# Designing a nanobody against a Corynebacterium MmcQ/YjbR protein

A lone phenylalanine, set among charged side chains and helical leucines, marks the binding site on our target, an MmcQ/YjbR family DNA-binding protein from Corynebacterium. Every structure and binding effect described here is computed, not measured in a laboratory.

Target sequence: MSLSPSLHSLVRDVALQQANAEEMPFAGTWEAFKVKGKWFALLGMLNGKQILNVKVDPFEGERLRETYRGITPGYHMNKRHWITITEGEDVPAELVKELVVDSYRLVSGL

Starting nanobody: EVQLVESGGGVVQPGGSLRLSCVASRIILGGRSTAWYRQTPGNQRDWLATIFSSGLKLYADSVKGRFTVSRDNAKNTVYLQMNSLRPEDTALYYCRDSQSGYWGQGTLVTVSS

Predicted starting complex, target first:
């Protein structure tokens, strides 16, 4: 049996390592991560599964959505600039980490 | 003001190899994600490969096994090594910095006998 971290645990660890990142509750049971007052990652639940919203380069987002079943247009976010990653699908943990870091950099300008 | 410059394109016979370079100014590529695309006349730009800040690499199925993306941080350059080239690889090749959204101006690759 493999004891893999949950999507939310993985994301929380990566997001909180980013400089000046702030975690806060959002819309009841969701969590948001901000830098410079702007969201770069949101954690929530959809249809019983953990999800992650991150900001993305529109061109990269399009290809990610075509490549991974677990990547869809941003749930309740701008569909061109945000994607949703769903736990338990085909998205590797290494890619999740990279997408959180990329979102942070897009939002922070670093 | 961010500038990306592709180079290394040219004419090559089928089965040949080329290495493309993407050199950046005003940004450091080592901390960012850089992607390669190509475009043929009348079509949208097709994604080929991405190298992330960590060095993680993703490839489109059409080039997997033939193309390799890499980065040399000392030269602030991202490369696309293209092997086993085919006529359908003929295109204008671009790099793109995901954070800034800037494109280079492209370098032409022609694969013909």
């Amino acid at each position: 049996m493999s004891l893999s971290p949950s999507l939310h645990s993985l994301v929380r660890d990566v997001a909180l390592q980013q400089a000046n990142a702030e975690e806060m509750p959002f819309a009841g049971t969701w969590e948001a991560f901000k830098v410079k007052g702007k969201w770069f990652a949101l954690l929530g639940m959809l249809n019983g599964k953990q999800i992650l919203n991150v900001k993305v380069d529109p061109f990269e987002g399009e290809r990610l959505r075509e490549t991974y079943r677990g990547i869809t247009p941003g749930y309740h976010m701008n569909k061109r600039h945000w994607i949703t990653i769903t736990e338990g699908e085909d998205v590797p943990a290494e890619l999740v980490k990279e997408l959180v870091v990329d979102s942070y950099r897009l939002v922070s300008g670093l | 003001e961010v500038q990306l410059v592709e180079s290394g394109g040219g004419v090559v016979q089928p089965g040949g190899s080329l290495r493309l370079s993407c050199v950046a100014s005003r940004i450091i590529l080592g901390g960012r994600s850089t992607a390669w695309y190509r475009q043929t006349p009348g079509n949208q730009r097709d994604w080929l490969a991405t190298i992330f800040s960590s060095g993680l690499k993703l490839y489109a199925d059409s080039v997997k096994g033939r193309f390799t993306v890499s980065r040399d941080n000392a030269k602030n350059t991202v490369y696309l090594q293209m092997n086993s080239l085919r006529p359908e690889d003929t295109a204008l090749y671009y790099c793109r910095d995901s954070q800034s959204g800037y494109w280079g101006q492209g370098t032409l690759v022609t694969v013909s006998s």

Numbering runs sequentially along each chain, without an antibody scheme. At the start, binder Tyr37, Arg96 and Trp103 surround that phenylalanine, target Phe59. The nanobody's CDR1 loop meets target Asp102 and Arg105, CDR2 covers target Leu95 and Glu98, and CDR3 reaches target Asp57 and Arg105. Each round changes the current lead, the best binder so far.

## Glycine 31 to leucine, phenylalanine 52 to tyrosine, serine 98 to asparagine

Does this variant enhance binding? Yes, it greatly enhances predicted binding.

Binder Leu31 keeps the backbone hydrogen bond to target Arg105 and adds packing against it. Binder Tyr52 still rests on target Leu95 and Glu98, while its hydroxyl, able to both donate and accept, hydrogen-bonds to target Glu60 and Arg63. Binder Asn98 touches target Asp57, as serine does. Elsewhere, binder Thr50 gains a bond to target Arg63, and binder Tyr37 leaves target Phe59. No single change can take the credit, and all three carry forward as the current lead.

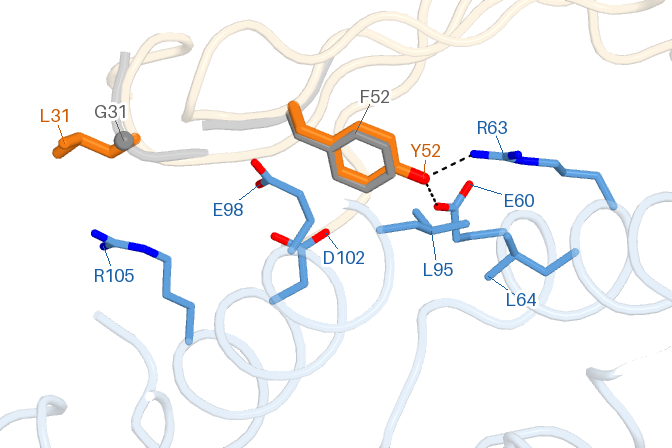
Phenylalanine 52 to tyrosine and glycine 31 to leucine, with old side chains gray, new ones orange, and target residues including Glu60, Arg63 and Arg105 blue. Only one of the repeated predictions is pictured each time, with dashes for its possible hydrogen bonds; the discussion ignores those that don't recur across predictions.

## Tyrosine 52 to arginine

What does arginine here do to binding? It sharply weakens modelled binding.

Binder Arg52 forms salt bridges with target Glu60, Glu98 and Asp102, but target Arg63 loses its hydrogen bonds to binder positions 50 and 52. Opposite charges look attractive, yet they may not repay the cost of shedding water and dismantling that network.

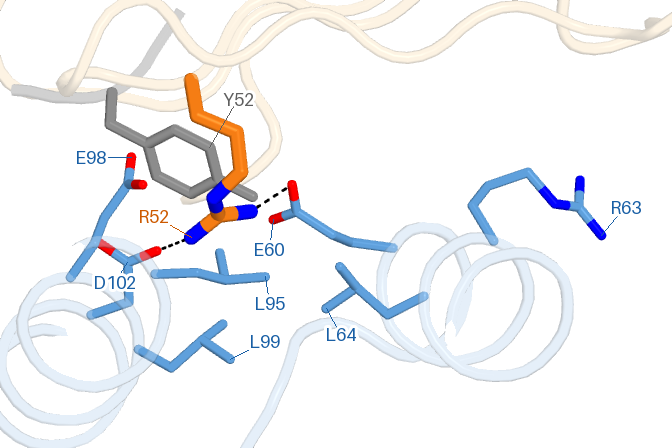
Tyrosine 52 to arginine, with target Glu60, Arg63, Glu98 and Asp102.

## Asparagine 98 to lysine

Does the lysine variant outperform the current lead? No, it is predicted to bind far less well.

Binder Lys98 trades packing on target Asp57 for salt bridges with target Glu60 and Asp102. The nanobody shifts, and its Thr50 and Tyr52 lose their bonds to target Arg63. Satisfying the new charge seems to disturb a better arrangement.

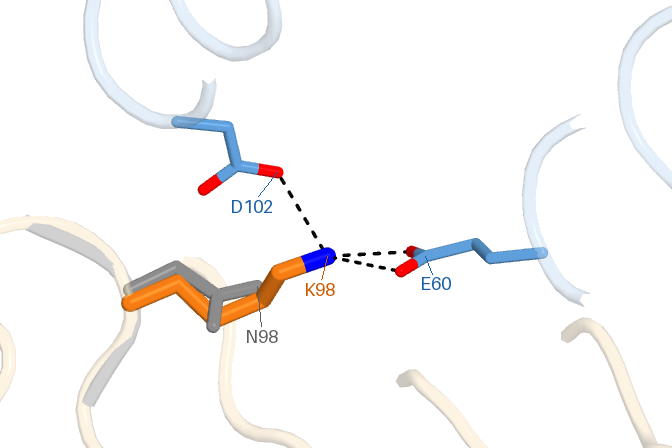
Asparagine 98 to lysine near target Glu60 and Asp102, with the old binder overlaid on the new pose.

## Leucine 31 to glutamate, tyrosine 52 to arginine, serine 54 to tyrosine

Is this variant likely to gain or lose affinity? It is expected to lose a great deal.

The nanobody cannot be placed reliably, so there are no new contacts to interpret. The changes replace binder Leu31 against target Arg105 and binder Ser54, which hydrogen-bonds to target Glu98, and they include an arginine already unfavorable alone.

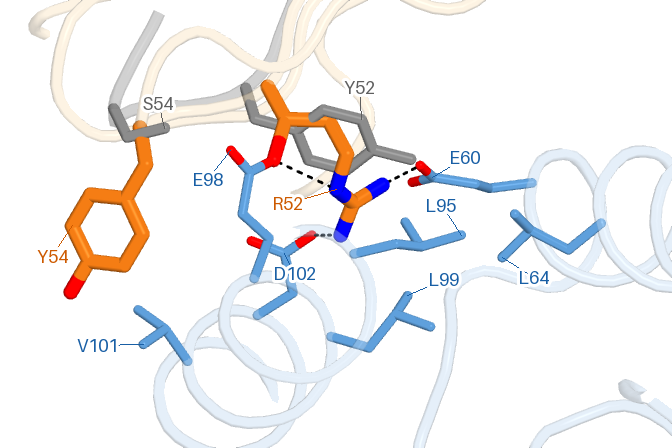
Tyrosine 52 to arginine and serine 54 to tyrosine, with target Glu60, Leu95 and Glu98.

## Serine 33 to glutamate, serine 53 to glycine, glycine 101 to isoleucine

Do these changes enhance binding? No, they greatly reduce computed binding.

Binder Ser33 hydrogen-bonds to target Asp102, whereas glutamate presses a negative charge against both that residue and target Glu60. Binder Leu31 also loses its backbone bond to target Arg105. Binder positions 53 and 101 make little contact before or after, so repulsion is a plausible cause, though this round does not isolate it.

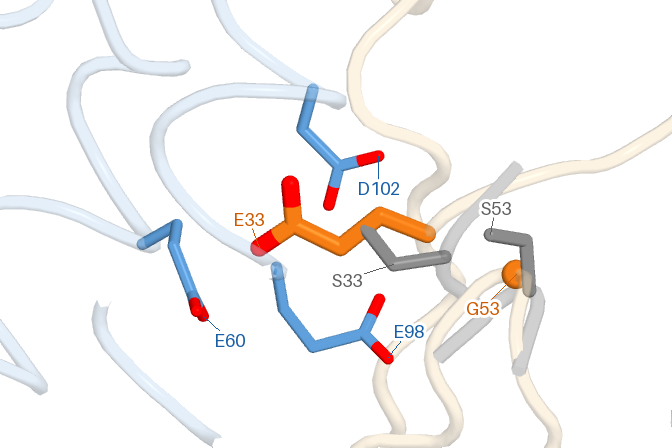
Serine 33 to glutamate and serine 53 to glycine, with target Glu60, Glu98 and Asp102.

## Serine 33 to aspartate, tyrosine 52 to phenylalanine, serine 53 to leucine

What does this combination do to binding? It weakens predicted binding severely.

No trustworthy arrangement of the complex emerges. Judging from the current lead, aspartate would face the like charge of target Asp102, and phenylalanine lacks the hydroxyl that links target Glu60 and Arg63. Either could contribute.

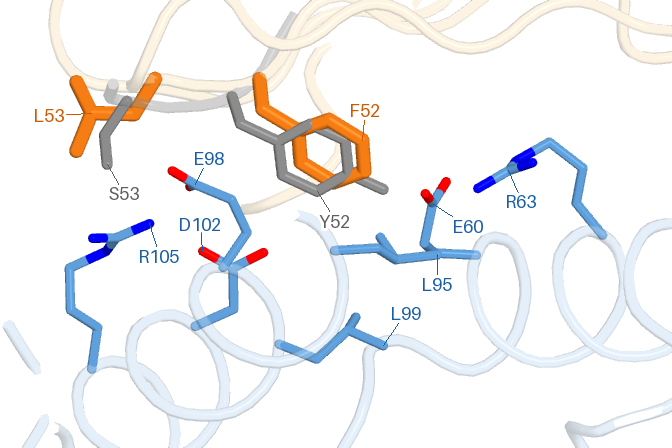
Tyrosine 52 to phenylalanine and serine 53 to leucine, with target Glu60, Arg63 and Glu98.

## Threonine 50 to asparagine

Does the asparagine variant outperform the current lead? No, it underperforms in the prediction.

Binder Thr50 hydrogen-bonds to target Arg63, while asparagine only grazes target Glu60 and Arg63. Both side chains are polar, so the exact placement of the bonding group probably matters.

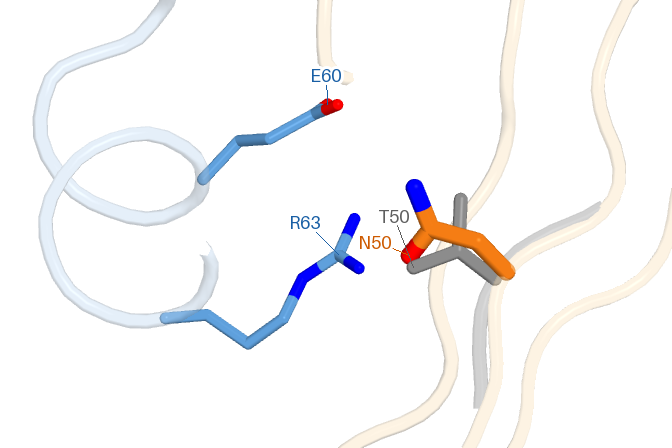
Threonine 50 to asparagine, with target Glu60 and Arg63.

## Tyrosine 52 to lysine, serine 53 to arginine, arginine 96 to valine

Should we expect this variant to gain or lose affinity? A large loss is predicted.

Its position on the target is too uncertain for contacts to explain the result. We know only what is given up, including binder Tyr52's ring and hydroxyl and binder Arg96's salt bridge to target Asp57.

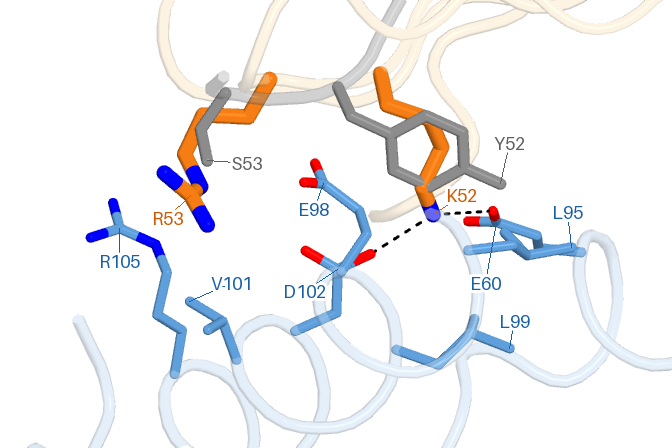
Tyrosine 52 to lysine and serine 53 to arginine, with target Glu60, Glu98 and Asp102.

## Glutamine 99 to tryptophan

Does tryptophan here enhance binding? No, it reduces modelled binding.

Binder Gln99 hydrogen-bonds to the backbone of target Arg105 and Leu110 and lies against target Arg105 and Leu106. Tryptophan keeps only the first bond and rests on target Leu106 and Gly109. Although binder Arg32 picks up contacts with target Arg105 and Leu110, the bulky ring apparently fits less well.

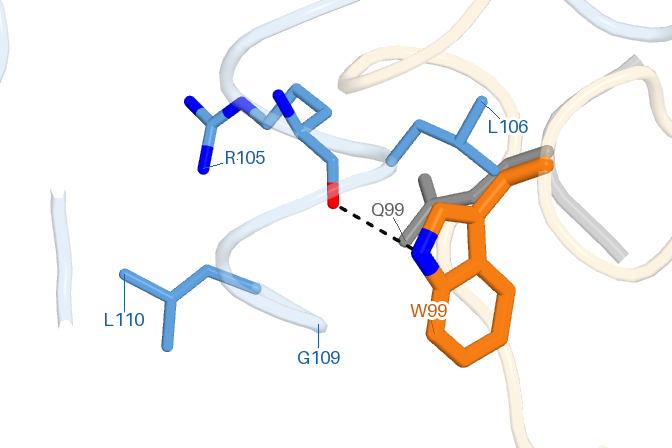
Glutamine 99 to tryptophan, with target Arg105, Leu106, Gly109 and Leu110.

## Leucine 31 to asparagine, arginine 96 to tryptophan, glycine 101 to arginine

What do these changes do to binding? They weaken it greatly, by prediction.

Binder Asn31 retains the backbone bond to target Arg105 but not the packing. Binder Trp96 gives up the salt bridge to target Asp57 and contact with target Phe59, and binder Tyr52 loses its bond to target Glu60. Binder Arg101 supplies a new bridge to target Asp57, evidently too little compensation.

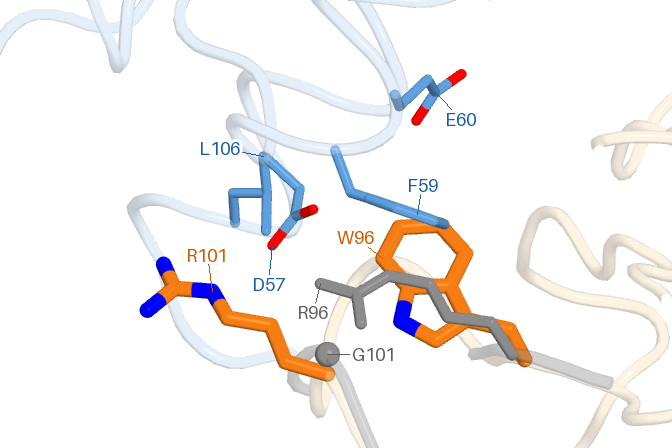
Arginine 96 to tryptophan and glycine 101 to arginine, with target Asp57, Phe59 and Glu60.

## Arginine 32 to tryptophan, threonine 50 to aspartate, arginine 96 to histidine

Does this variant outperform the current lead? No, its computed binding falls far short.

Binder Trp32 adds packing against target Arg105 and Leu110. Binder Asp50 pairs with target Arg63 but sits near the like charge of target Glu60, and binder His96 offers target Asp57 a hydrogen bond in place of a salt bridge. The repulsion and the lost bridge may outweigh the gains.

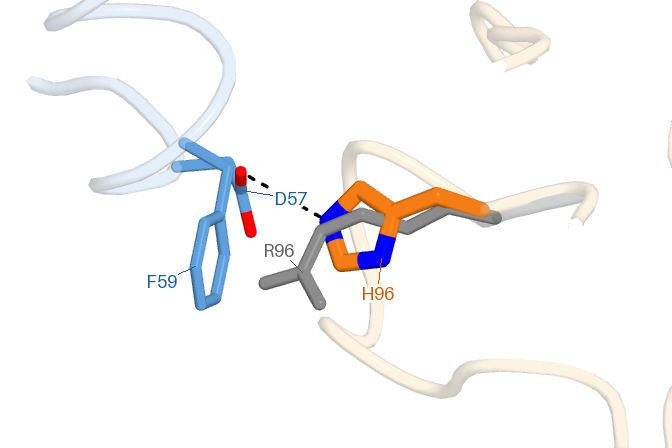
Arginine 96 to histidine, with target Asp57 and Phe59.

## Leucine 31 to valine, tyrosine 52 to tryptophan, serine 53 to glycine

Is affinity likely to rise or fall with these changes? It is expected to fall steeply.

Without a dependable model of the complex, the cause stays open. Valine shortens the side chain facing target Arg105, tryptophan enlarges the ring over target Leu95, and glycine may loosen CDR2.

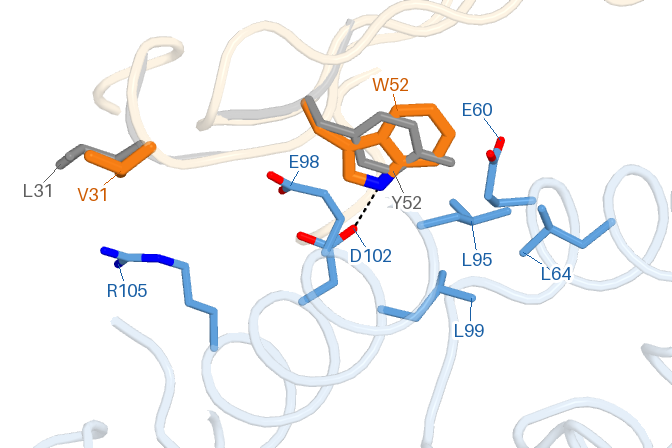
Tyrosine 52 to tryptophan and leucine 31 to valine, with target Leu95, Glu98 and Arg105.

## Tyrosine 52 to tryptophan

Does this change alone enhance binding? No, it greatly reduces predicted binding.

Again the nanobody finds no convincing placement, so tryptophan by itself is enough to unsettle the model. Being aromatic seems insufficient here, perhaps because the larger ring cannot reproduce tyrosine's bonds to target Glu60 and Arg63.

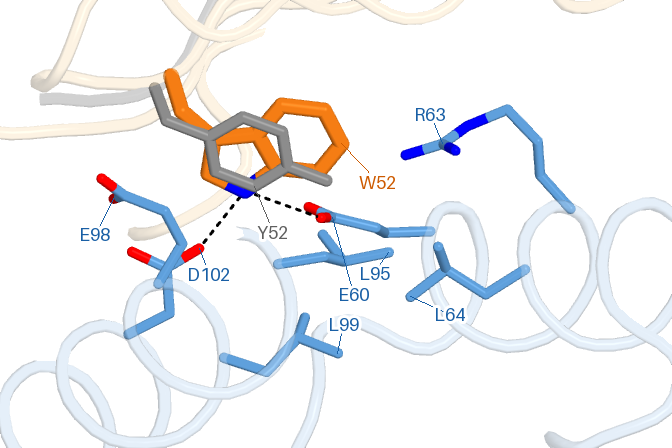
Tyrosine 52 to tryptophan, with target Glu60, Arg63, Leu95 and Glu98.

## Serine 33 to asparagine

What does asparagine here do to binding? It weakens computed binding.

Binder Asn33 preserves the hydrogen bond to target Asp102, and binder Ser53 and Asn98 gain bonds to target Arg105 and Glu60, respectively. These contacts do not account for the decline, although the smaller serine may simply fit better.

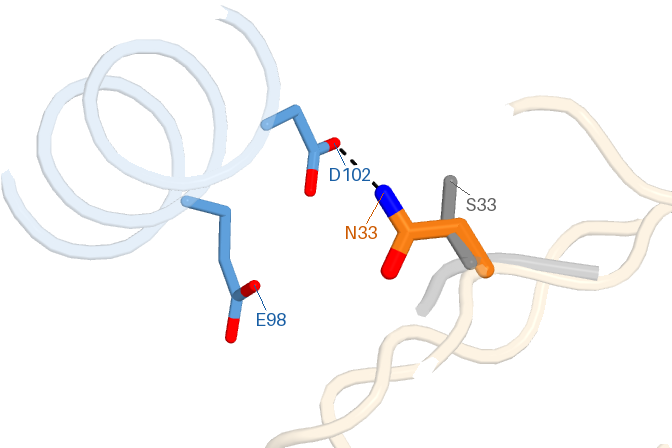
Serine 33 to asparagine, with target Glu98 and Asp102.

## Glutamine 99 to isoleucine

Does the isoleucine variant outperform the current lead? Yes, it is predicted to bind better.

Binder Ile99 gives up glutamine's bonds to the target backbone and nestles against target Asp102, Arg105 and Leu106. Binder Ser53 also gains a bond to target Glu98, and binder Leu56 packs against target Leu95. A compact hydrophobic side chain seems to suit this helix face better than flexible glutamine or bulky tryptophan. The change joins the current lead.

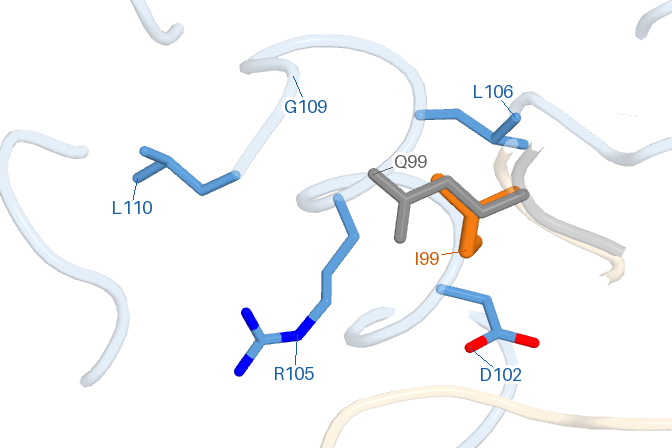
Glutamine 99 to isoleucine, with target Asp102, Arg105 and Leu106.

## Arginine 96 to tryptophan

Is the tryptophan variant likely to gain or lose affinity? It is predicted to lose heavily.

Binder Trp96 lies against target Asp57, Phe59 and Glu60 but cannot form arginine's salt bridge. Binder Asn98 also leaves target Asp57 and bonds to target Asp102. This isolated change suggests that packing is a poor substitute for the charge pair.

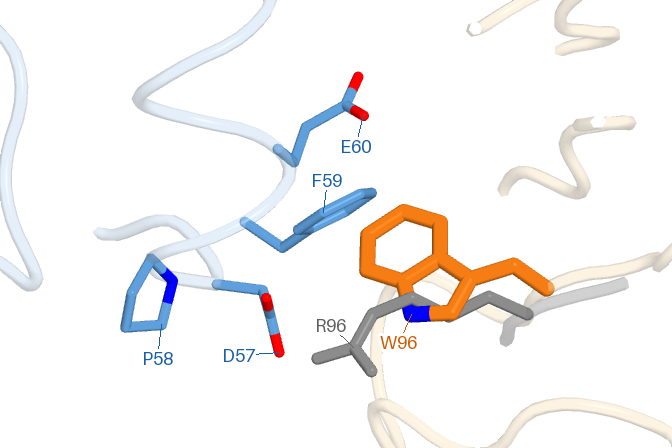
Arginine 96 to tryptophan, with target Asp57, Pro58, Phe59 and Glu60.

## What this target wants from a binder

The best design combines glycine 31 to leucine, phenylalanine 52 to tyrosine, serine 98 to asparagine and glutamine 99 to isoleucine. It is predicted to bind far better than the starting nanobody, with a confidently modelled interface.

Final sequence: EVQLVESGGGVVQPGGSLRLSCVASRIILGLRSTAWYRQTPGNQRDWLATIYSSGLKLYADSVKGRFTVSRDNAKNTVYLQMNSLRPEDTALYYCRDNISGYWGQGTLVTVSS

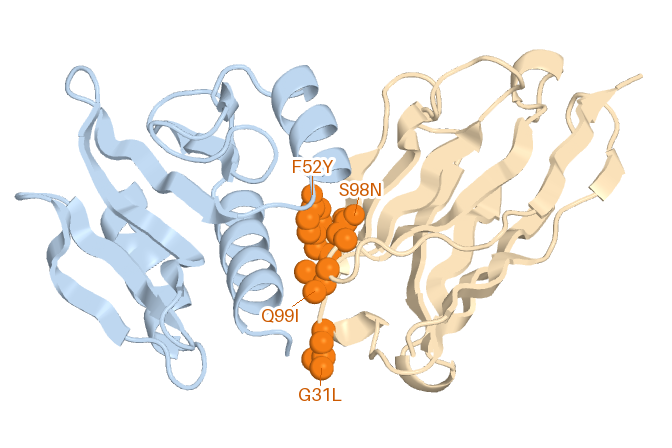
The whole final complex, with the target pale blue, the binder pale orange and side chains that differ from the start as orange spheres.

The predictions favor tyrosine at binder position 52, its ring on target Leu95 and Glu98 and its hydroxyl linking target Glu60 and Arg63. Nearby they favor small hydroxyl side chains: binder Thr50 for target Arg63, and binder Ser33 for target Asp102. They also favor binder Arg96, paired with target Asp57 beside Phe59, and a compact hydrophobic residue at binder position 99.

Binder Leu31 against target Arg105, binder Asn98 against target Asp57, and binder Ser53 and Ser54 bonded to target Glu98 belong to the favored interface, though their separate contributions are unresolved. Binder Trp47, Leu56, Leu58 and Trp103 supply surrounding packing and remain untested.

The predictions disfavor tryptophan at binder positions 52, 96 and 99, and positive charge at 52 or 98, even where it creates salt bridges. Acidic residues at binder positions 33 and 50 also look unpromising, though that evidence comes only from combined changes.